A binder that settles on the face of a β-sheet has a mixed surface to satisfy. Greasy side chains favor burial, while the charged and polar groups beside them give up water only at a cost. That is the problem at this site on a bacterial PaaI family thioesterase. Every structure and binding outcome here is a computational prediction, and nothing has been measured.

The target: MNIDDLPQIPSREFMGGAVQSVEDDGSRASVRFRPPEGMTNPHGTVQGGFVAAMVDDTVSLATWFAGGERTFVTSSLSCFYLRPVPAGVGLLVTCELVRVGQRQAVFEAVVQVDGDHTPLVKAVQIQSFL

The starting design, an 80-residue minibinder: MIEQEFLSEDDELLALLPEELRDVVRIFIRLAREGAEVNGLRLEYVKPTFWPDGDVWDGIVQVNYDGQIVSHKFRIAREN

Predicted starting complex, target first:
Amino acid sequence: MNIDDLPQIPSREFMGGAVQSVEDDGSRASVRFRPPEGMTNPHGTVQGGFVAAMVDDTVSLATWFAGGERTFVTSSLSCFYLRPVPAGVGLLVTCELVRVGQRQAVFEAVVQVDGDHTPLVKAVQIQSFL
Amino acid sequence: MIEQEFLSEDDELLALLPEELRDVVRIFIRLAREGAEVNGLRLEYVKPTFWPDGDVWDGIVQVNYDGQIVSHKFRIAREN
Repeated sequence: MNIDDLPQIPSREFMGGAVQSVEDDGSRASVRFRPPEGMTNPHGTVQGGFVAAMVDDTVSLATWFAGGERTFVTSSLSCFYLRPVPAGVGLLVTCELVRVGQRQAVFEAVVQVDGDHTPLVKAVQIQSFL
Repeated sequence: MIEQEFLSEDDELLALLPEELRDVVRIFIRLAREGAEVNGLRLEYVKPTFWPDGDVWDGIVQVNYDGQIVSHKFRIAREN
């Protein structure tokens, strides 16, 4: 889809996020993030809660299109923190639709350093339509 | 009530789960196995426990690494 017409999202902007792509049917989306220094723990990694927020932003973008622009809430977000997320680099979050129905959509997501294939965090997220 | 232990996403017993639970549980098994490998832990089981609550399955998926159990809560709707 052409992403130039997507509205700016204050939370995404706060996280240094920029939409890379989203499929018209919400089957896949990706968002790049440059986390500000305030999201870094004392050990030079991005705090896990902020990583979860980046996943939530990416999945929510896809959910809007997978749900046909229905409003929704997050039912659950489960993160597997496999490896530390380094500070000071660009991150890529990609999500894929597992299924969508009348009441819920299920996504999985992967967080990587931009340009690197090694997964740092993987997640499962369930969105409930209102 | 559903309660079953798994160690592999290729376990044929996954077919006995309701379809709407099956994909979530399979993903959890795959991710739990990857987490165990990366962290040098032994995955003891992945255990979904779900209860019918009207038109949803209410429950948890437990991941057990070397006796340490983490629970993840889910409410999963039936979509036919």

The binder's second helix lies across target Phe80, Val98 and Glu108, while its third strand runs past target Ser78, Ile126 and Gln104. Mutations are always in the binder, and each mutant is built on and compared with the best design so far, called the reference.

Does Leu31→Pro/Arg78→Lys gain or lose predicted affinity? Leu31, in the helix, rests against target Phe80 and Lys122. Arg78, in a loop, makes a backbone hydrogen bond to target Arg103.

Result: It is predicted to lose a great deal. Both new residues keep those contacts, but binder Glu20 loses its backbone bond to target Arg99. Proline lacks the amide hydrogen a helix needs, so strain is a plausible cause.

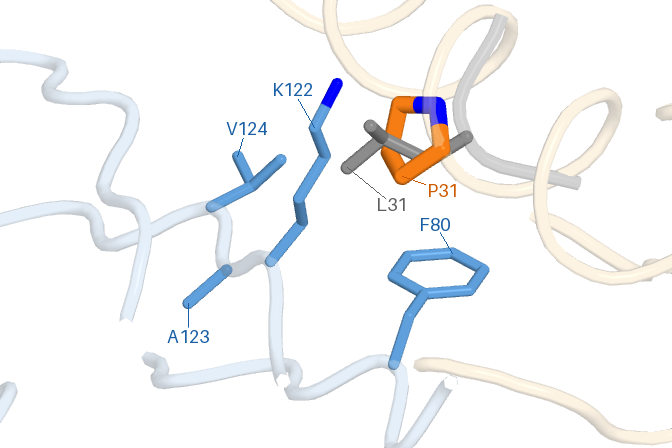
Leu31→Pro near target Phe80 and Lys122, with the old side chain gray, the new one orange and target residues blue. Dashes in these pictures mark polar contacts in a single prediction; a bond that most other predictions lack is treated as absent in the text.

Would Leu31→Phe/Gly35→Tyr make modelled binding worse or better? Leu31 meets target Phe80 and Lys122, while Gly35, a turn along the helix, only grazes target Leu82.

Result: Better in the model, and this mutant becomes the reference. Phe31 extends its reach to target Glu108 and Ala123, and Tyr35 lies against target Tyr81 and Leu82. The rings probably bury surface that was left open, though their contributions cannot be separated.

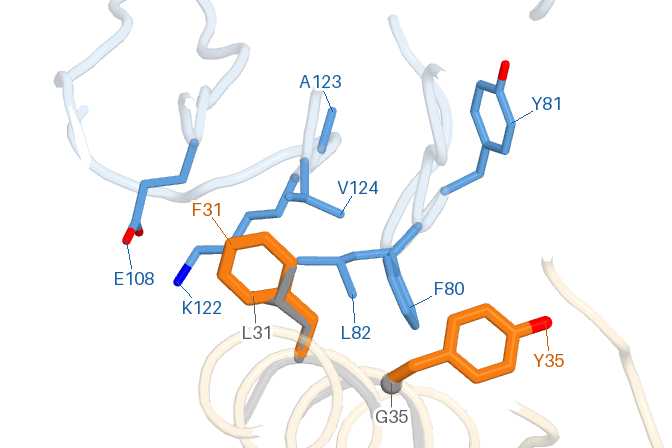
Leu31→Phe/Gly35→Tyr with target Phe80, Tyr81, Leu82, Glu108 and Lys122.

Does Phe31→Glu/Ala77→Tyr improve the predicted fit? Phe31 touches target Phe80, Glu108, Lys122 and Ala123. Ala77, in the third strand, sits against target Arg103 and Gln104, bonding to the latter through the backbone.

Result: No, computed binding worsens sharply. Glu31 gives up Ala123 and brings a negative charge close to target Glu108, a likely source of repulsion. Tyr77 keeps alanine's contacts, although its bulk may also cost something.

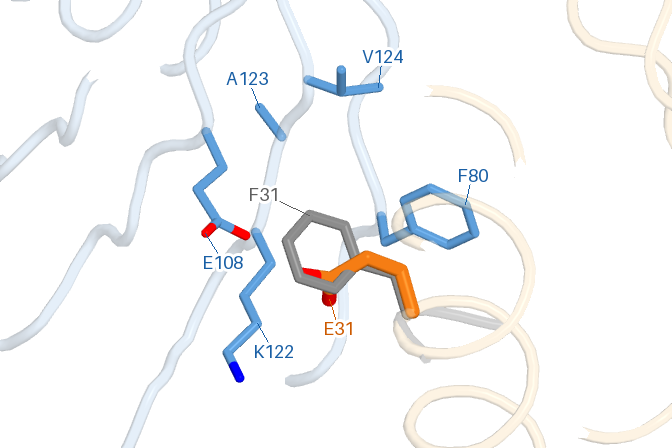
Phe31→Glu beside target Phe80, Glu108 and Lys122.

Is Phe28→Gln/Asn39→Glu expected to gain or lose affinity? Both are helix positions: Phe28 covers target Ser78, Phe80 and Val124, and Asn39 brushes target Leu82.

Result: Neither; predicted affinity is about unchanged. Gln28 retains only Phe80, and Glu39 stays peripheral. Binder Phe74 trades target Ser76 for Ser78 and Val124, which may compensate for the missing ring.

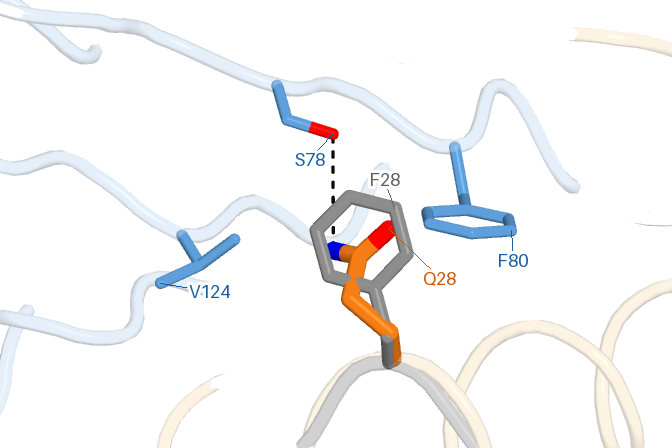
Phe28→Gln near target Ser78, Phe80 and Val124.

Would Phe28→Met/Lys73→Arg leave the binder worse or better? Phe28 still covers target Ser78, Phe80 and Val124, and Lys73, in the third strand, hardly reaches target Ser76.

Result: Better in the prediction, so both mutations enter the reference. Met28 touches only Phe80, Arg73 remains marginal, and binder Phe74 moves from target Ser76 to Val124. Flexible, nonpolar methionine may let its neighbors settle, but the contacts do not clearly explain the gain.

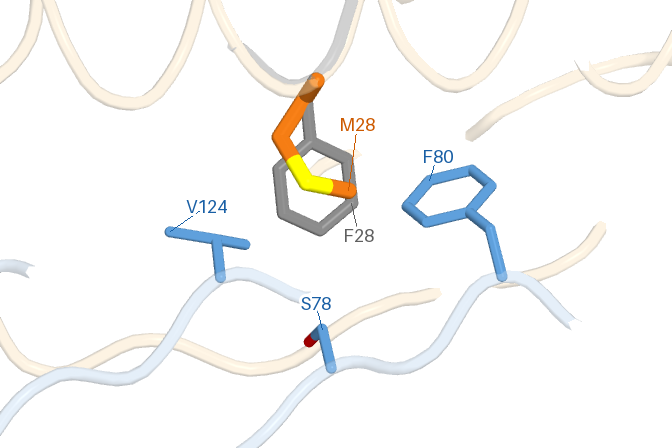
Phe28→Met with target Ser78, Phe80 and Val124.

Does Phe31→His/Arg78→Lys improve complementarity? Phe31 nestles among target Phe80, Glu108, Lys122 and Ala123, and Arg78 has its backbone bond to target Arg103.

Result: No, modelled binding worsens. His31 keeps the same neighbors and adds a hydrogen bond to Glu108, while Lys78 loses its bond. A smaller, more polar ring may suit this patch less well, though either mutation could be responsible.

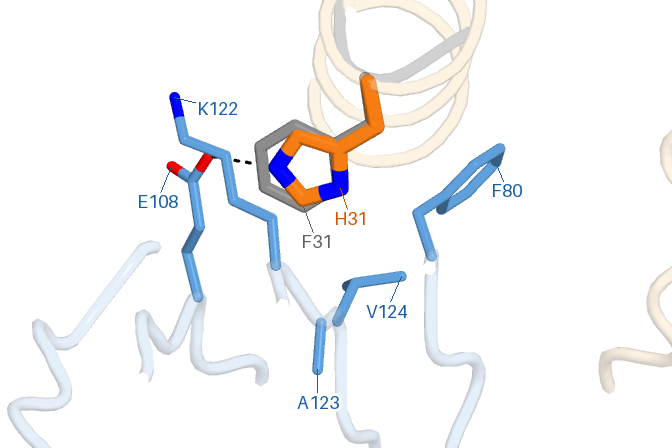
Phe31→His among target Phe80, Glu108, Lys122 and Ala123.

Does Met28→Tyr/Phe31→His/Phe74→Ile raise or lower predicted affinity? Met28 and Phe31 share target Phe80, with Phe31 also reaching Glu108, Lys122 and Ala123. Phe74, in the third strand, covers target Val124 and Ile126.

Result: Predicted affinity falls. Tyr28 reaches Val124 and hydrogen-bonds to target Ser78, and His31 bonds to Glu108. However, His31 loses Ala123 and Ile74 loses Val124. The new bonds apparently do not repay the loss of both phenylalanines.

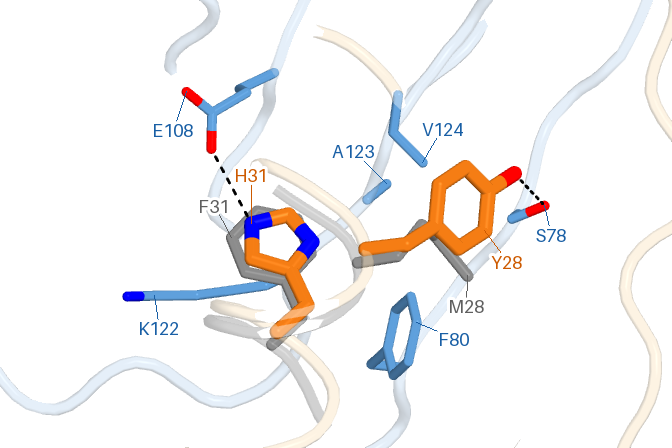
Met28→Tyr/Phe31→His near target Ser78, Phe80, Glu108 and Val124.

Would Asp23→Glu/Tyr65→Met/Arg75→Ala hurt or help? Asp23, in the helix, touches target Val98 and forms a salt bridge with Arg99. Tyr65, in the second strand, skims target Phe80. Arg75, in the third, makes backbone bonds to target Ser75 and Gln104.

Result: Neither, as computed, and the reference stays. Glu23 loses the salt bridge, Met65 has no steady contact, and Ala75 keeps only the Gln104 bond. The lost interactions may be worth little, since water competes for exposed polar groups.

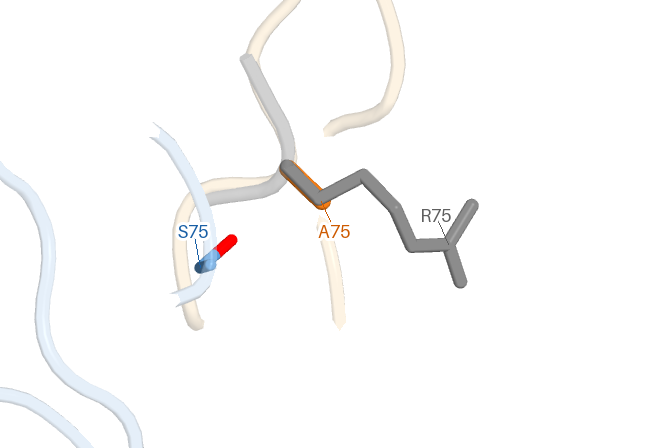
Arg75→Ala beside target Ser75.

Does Ile27→Tyr/Ala77→Leu make a better match? Ile27, in the helix, sits against target Val98 and Val124, and Ala77 against target Arg103 and Gln104.

Result: No, predicted binding is far worse. Tyr27 exchanges Val124 for target Glu108, and binder Arg30 loses its salt bridge to that glutamate. Leu77 keeps alanine's contacts, but binder Asp55 loses its backbone bond to Arg103, as it did with Tyr77. Crowding at either position is plausible.

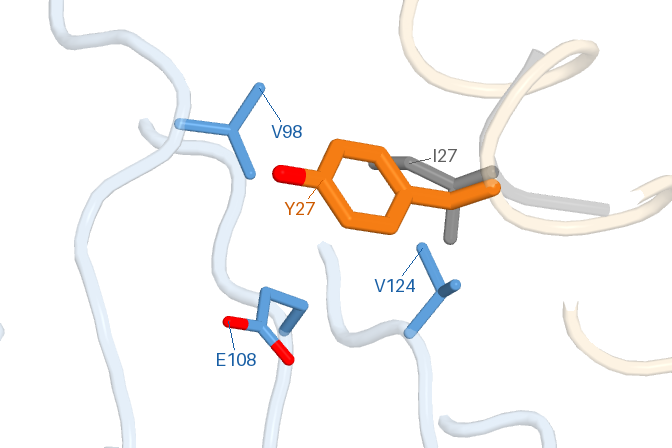
Ile27→Tyr with target Val98, Glu108 and Val124.

Does Glu20→Asp/Asn39→Gln/Val63→Ile gain or lose computed affinity? Glu20, early in the helix, has a backbone bond to target Arg99. Asn39 brushes target Leu82, and Val63, in the second strand, has no lasting target contact.

Result: It gains predicted affinity and becomes the reference. Asp20 preserves its bond, Gln39 hydrogen-bonds to the backbone of Leu82, and Ile63 reaches target Phe80. An extra carbon each at 39 and 63 seems to close small gaps, though no mutation is tested alone.

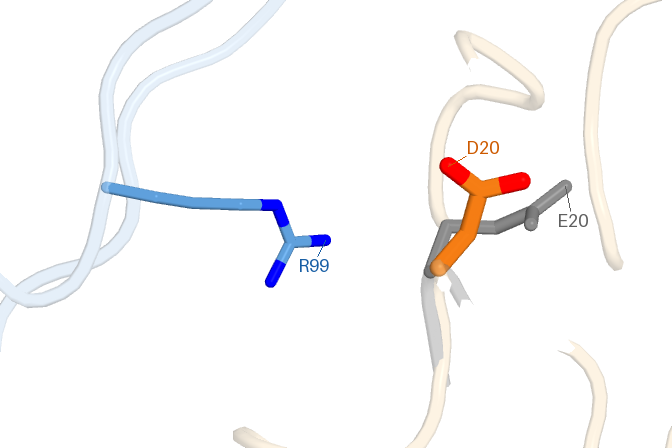
Glu20→Asp next to target Arg99.

Would Asp20→Glu/His72→Leu/Phe74→Val make predicted binding worse or better? Asp20 bonds to target Arg99. His72, in the third strand, touches target Phe80 and hydrogen-bonds to Ser78, while Phe74 covers target Val124 and Ile126.

Result: Much worse in the model. Glu20 keeps the bond, but Leu72 loses Ser78 and Val74 scarcely reaches even Ile126. The strand probably suffers from losing a polar anchor and hydrophobic cover together.

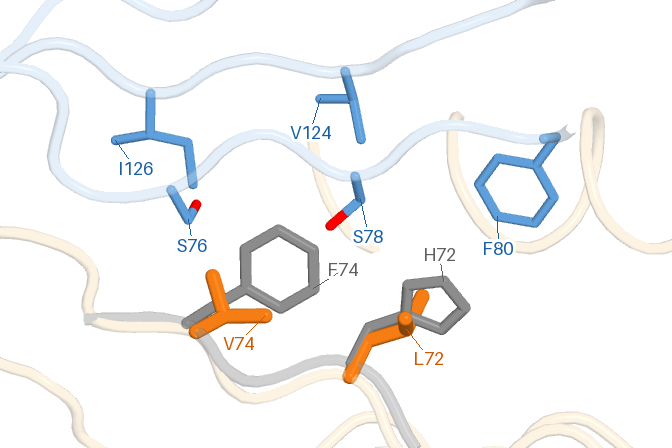
His72→Leu/Phe74→Val opposite target Ser78, Phe80, Val124 and Ile126.

Does Ile63→Phe/His72→Tyr improve the interface? Both original residues touch target Phe80, and His72 also bonds to target Ser78.

Result: No, expected binding worsens. Both new rings meet Phe80, and Tyr72 bonds to the backbone of target Cys79 in place of Ser78. Histidine's bond may be better placed, or the larger rings may crowd each other.

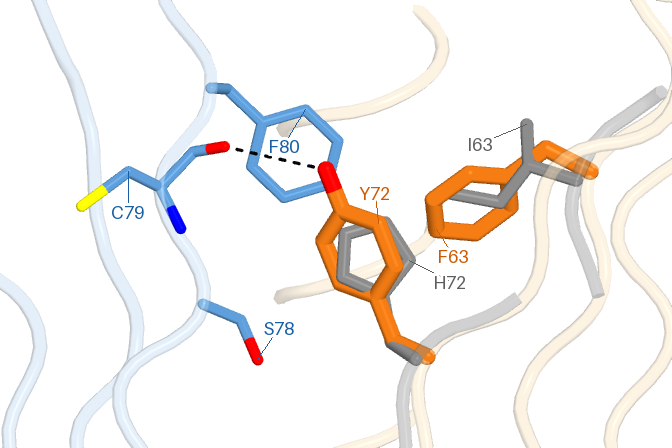
Ile63→Phe/His72→Tyr around target Ser78, Cys79 and Phe80.

Does Ile27→Phe/Ala32→Ser increase or decrease modelled affinity? Ile27 lies against target Val98 and Val124, while Ala32, also in the helix, makes only glancing contact with target Phe80.

Result: Predicted affinity drops steeply. The mutant has no reliable modelled position on the target, so its contacts cannot be read. Together with Tyr27, this hints that position 27 has no room for a ring, but both mutants carry a second mutation.

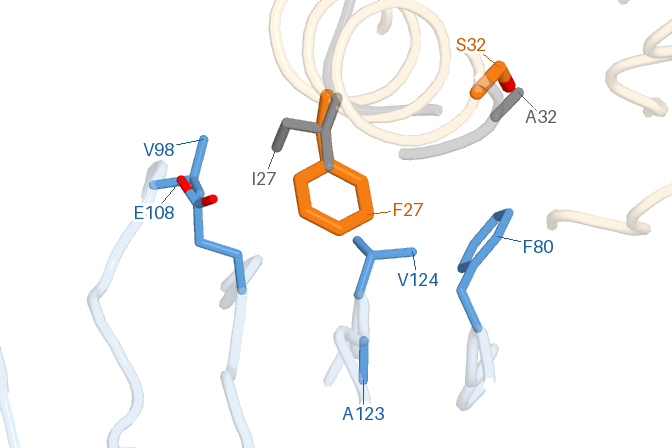
Ile27→Phe/Ala32→Ser with target Phe80, Val98 and Val124.

Would Glu34→Ala/Ile63→Ala/Glu79→Ser weaken or strengthen computed binding? Glu34, in the helix, touches target Leu82 and forms a salt bridge with Lys122. Ile63 meets target Phe80. Glu79, in the final loop, lies by target Gly101 and hydrogen-bonds to the backbone of Gln102, Arg103 and Gln104.

Result: Binding is predicted to weaken. The shorter side chains give up nearly all these contacts, and binder His72 loses its bond to target Ser78. Lost reach is the likely cause, with each position's share unknown.

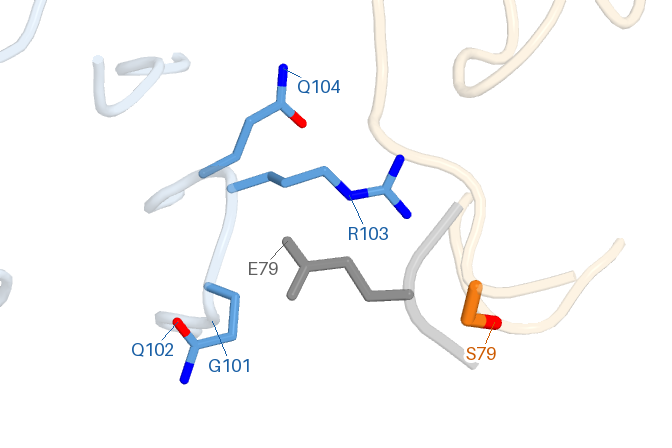
Glu79→Ser beside target Gly101, Gln102, Arg103 and Gln104.

Does Arg73→Lys/Arg78→Glu improve complementarity? Arg73 is at the fringe of target Ser76, and Arg78 has its backbone bond to target Arg103.

Result: No, computed binding is essentially unchanged. Lys73 stays marginal, and Glu78 loses the bond without forming a salt bridge. Neither side chain seems important, which indirectly points to Met28, Pro31 and His31 as the more influential mutations in the earlier pairs involving these positions.

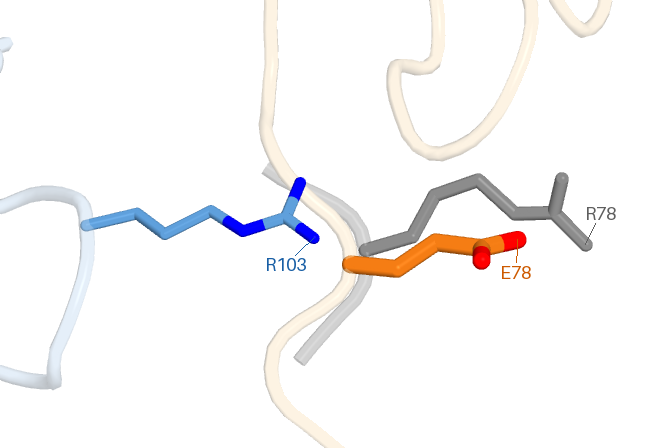
Arg78→Glu near target Arg103.

Is Phe31→Tyr/Val38→Ile expected to gain or lose affinity? Phe31 sits among target Phe80, Glu108, Lys122 and Ala123, and Val38, late in the helix, touches target Leu82 and Arg83.

Result: Neither; predicted affinity holds about level, and the reference stays. Both residues keep their neighbors, and Tyr31 adds a hydrogen bond to Glu108. That bond may merely repay the cost of taking the hydroxyl out of water.

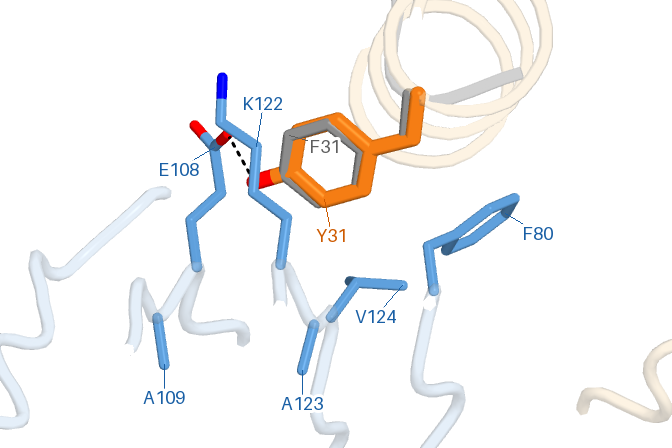
Phe31→Tyr among target Phe80, Glu108, Lys122 and Ala123.

The best design overall carries Glu20→Asp/Phe28→Met/Leu31→Phe/Gly35→Tyr/Asn39→Gln/Val63→Ile/Lys73→Arg. It is predicted to bind far better than the start, with a confidently modelled interface.

Its sequence: MIEQEFLSEDDELLALLPEDLRDVVRIMIRFAREYAEVQGLRLEYVKPTFWPDGDVWDGIVQINYDGQIVSHRFRIAREN

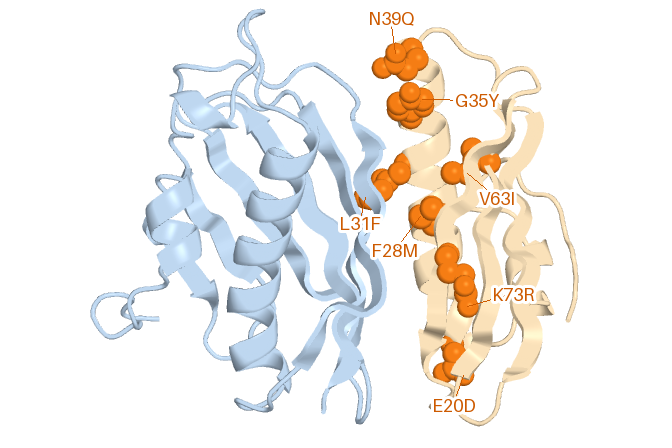
The final complex, with the target pale blue, the binder pale orange and side chains that differ from the start as orange spheres.

The predictions favor close hydrophobic cover of target Phe80 and its neighbors, with the caveat that every mutation was judged in combination. On the binder's helix, that means phenylalanine or tyrosine at 31, tyrosine at 35, methionine at 28 and a compact isoleucine at 27. On its strands, it means isoleucine at 63, histidine at 72 to bond with target Ser78, and phenylalanine at 74 over target Val124 and Ile126.

Around that core, the favored design keeps a small Ala77 where its backbone bonds to target Gln104. Gln39 and Glu79 reach the target's backbone, while Arg30, Glu34 and Asp55 pair with target Glu108, Lys122 and Arg103. Binder positions 23, 73, 75 and 78 appear more tolerant.

The predictions argue against proline, glutamate or histidine at 31, rings at 27, bulk at 77, replacing His72 and shrinking Phe74. They also suggest that an added hydrogen bond is a poor trade when it costs a well-fitted nonpolar side chain.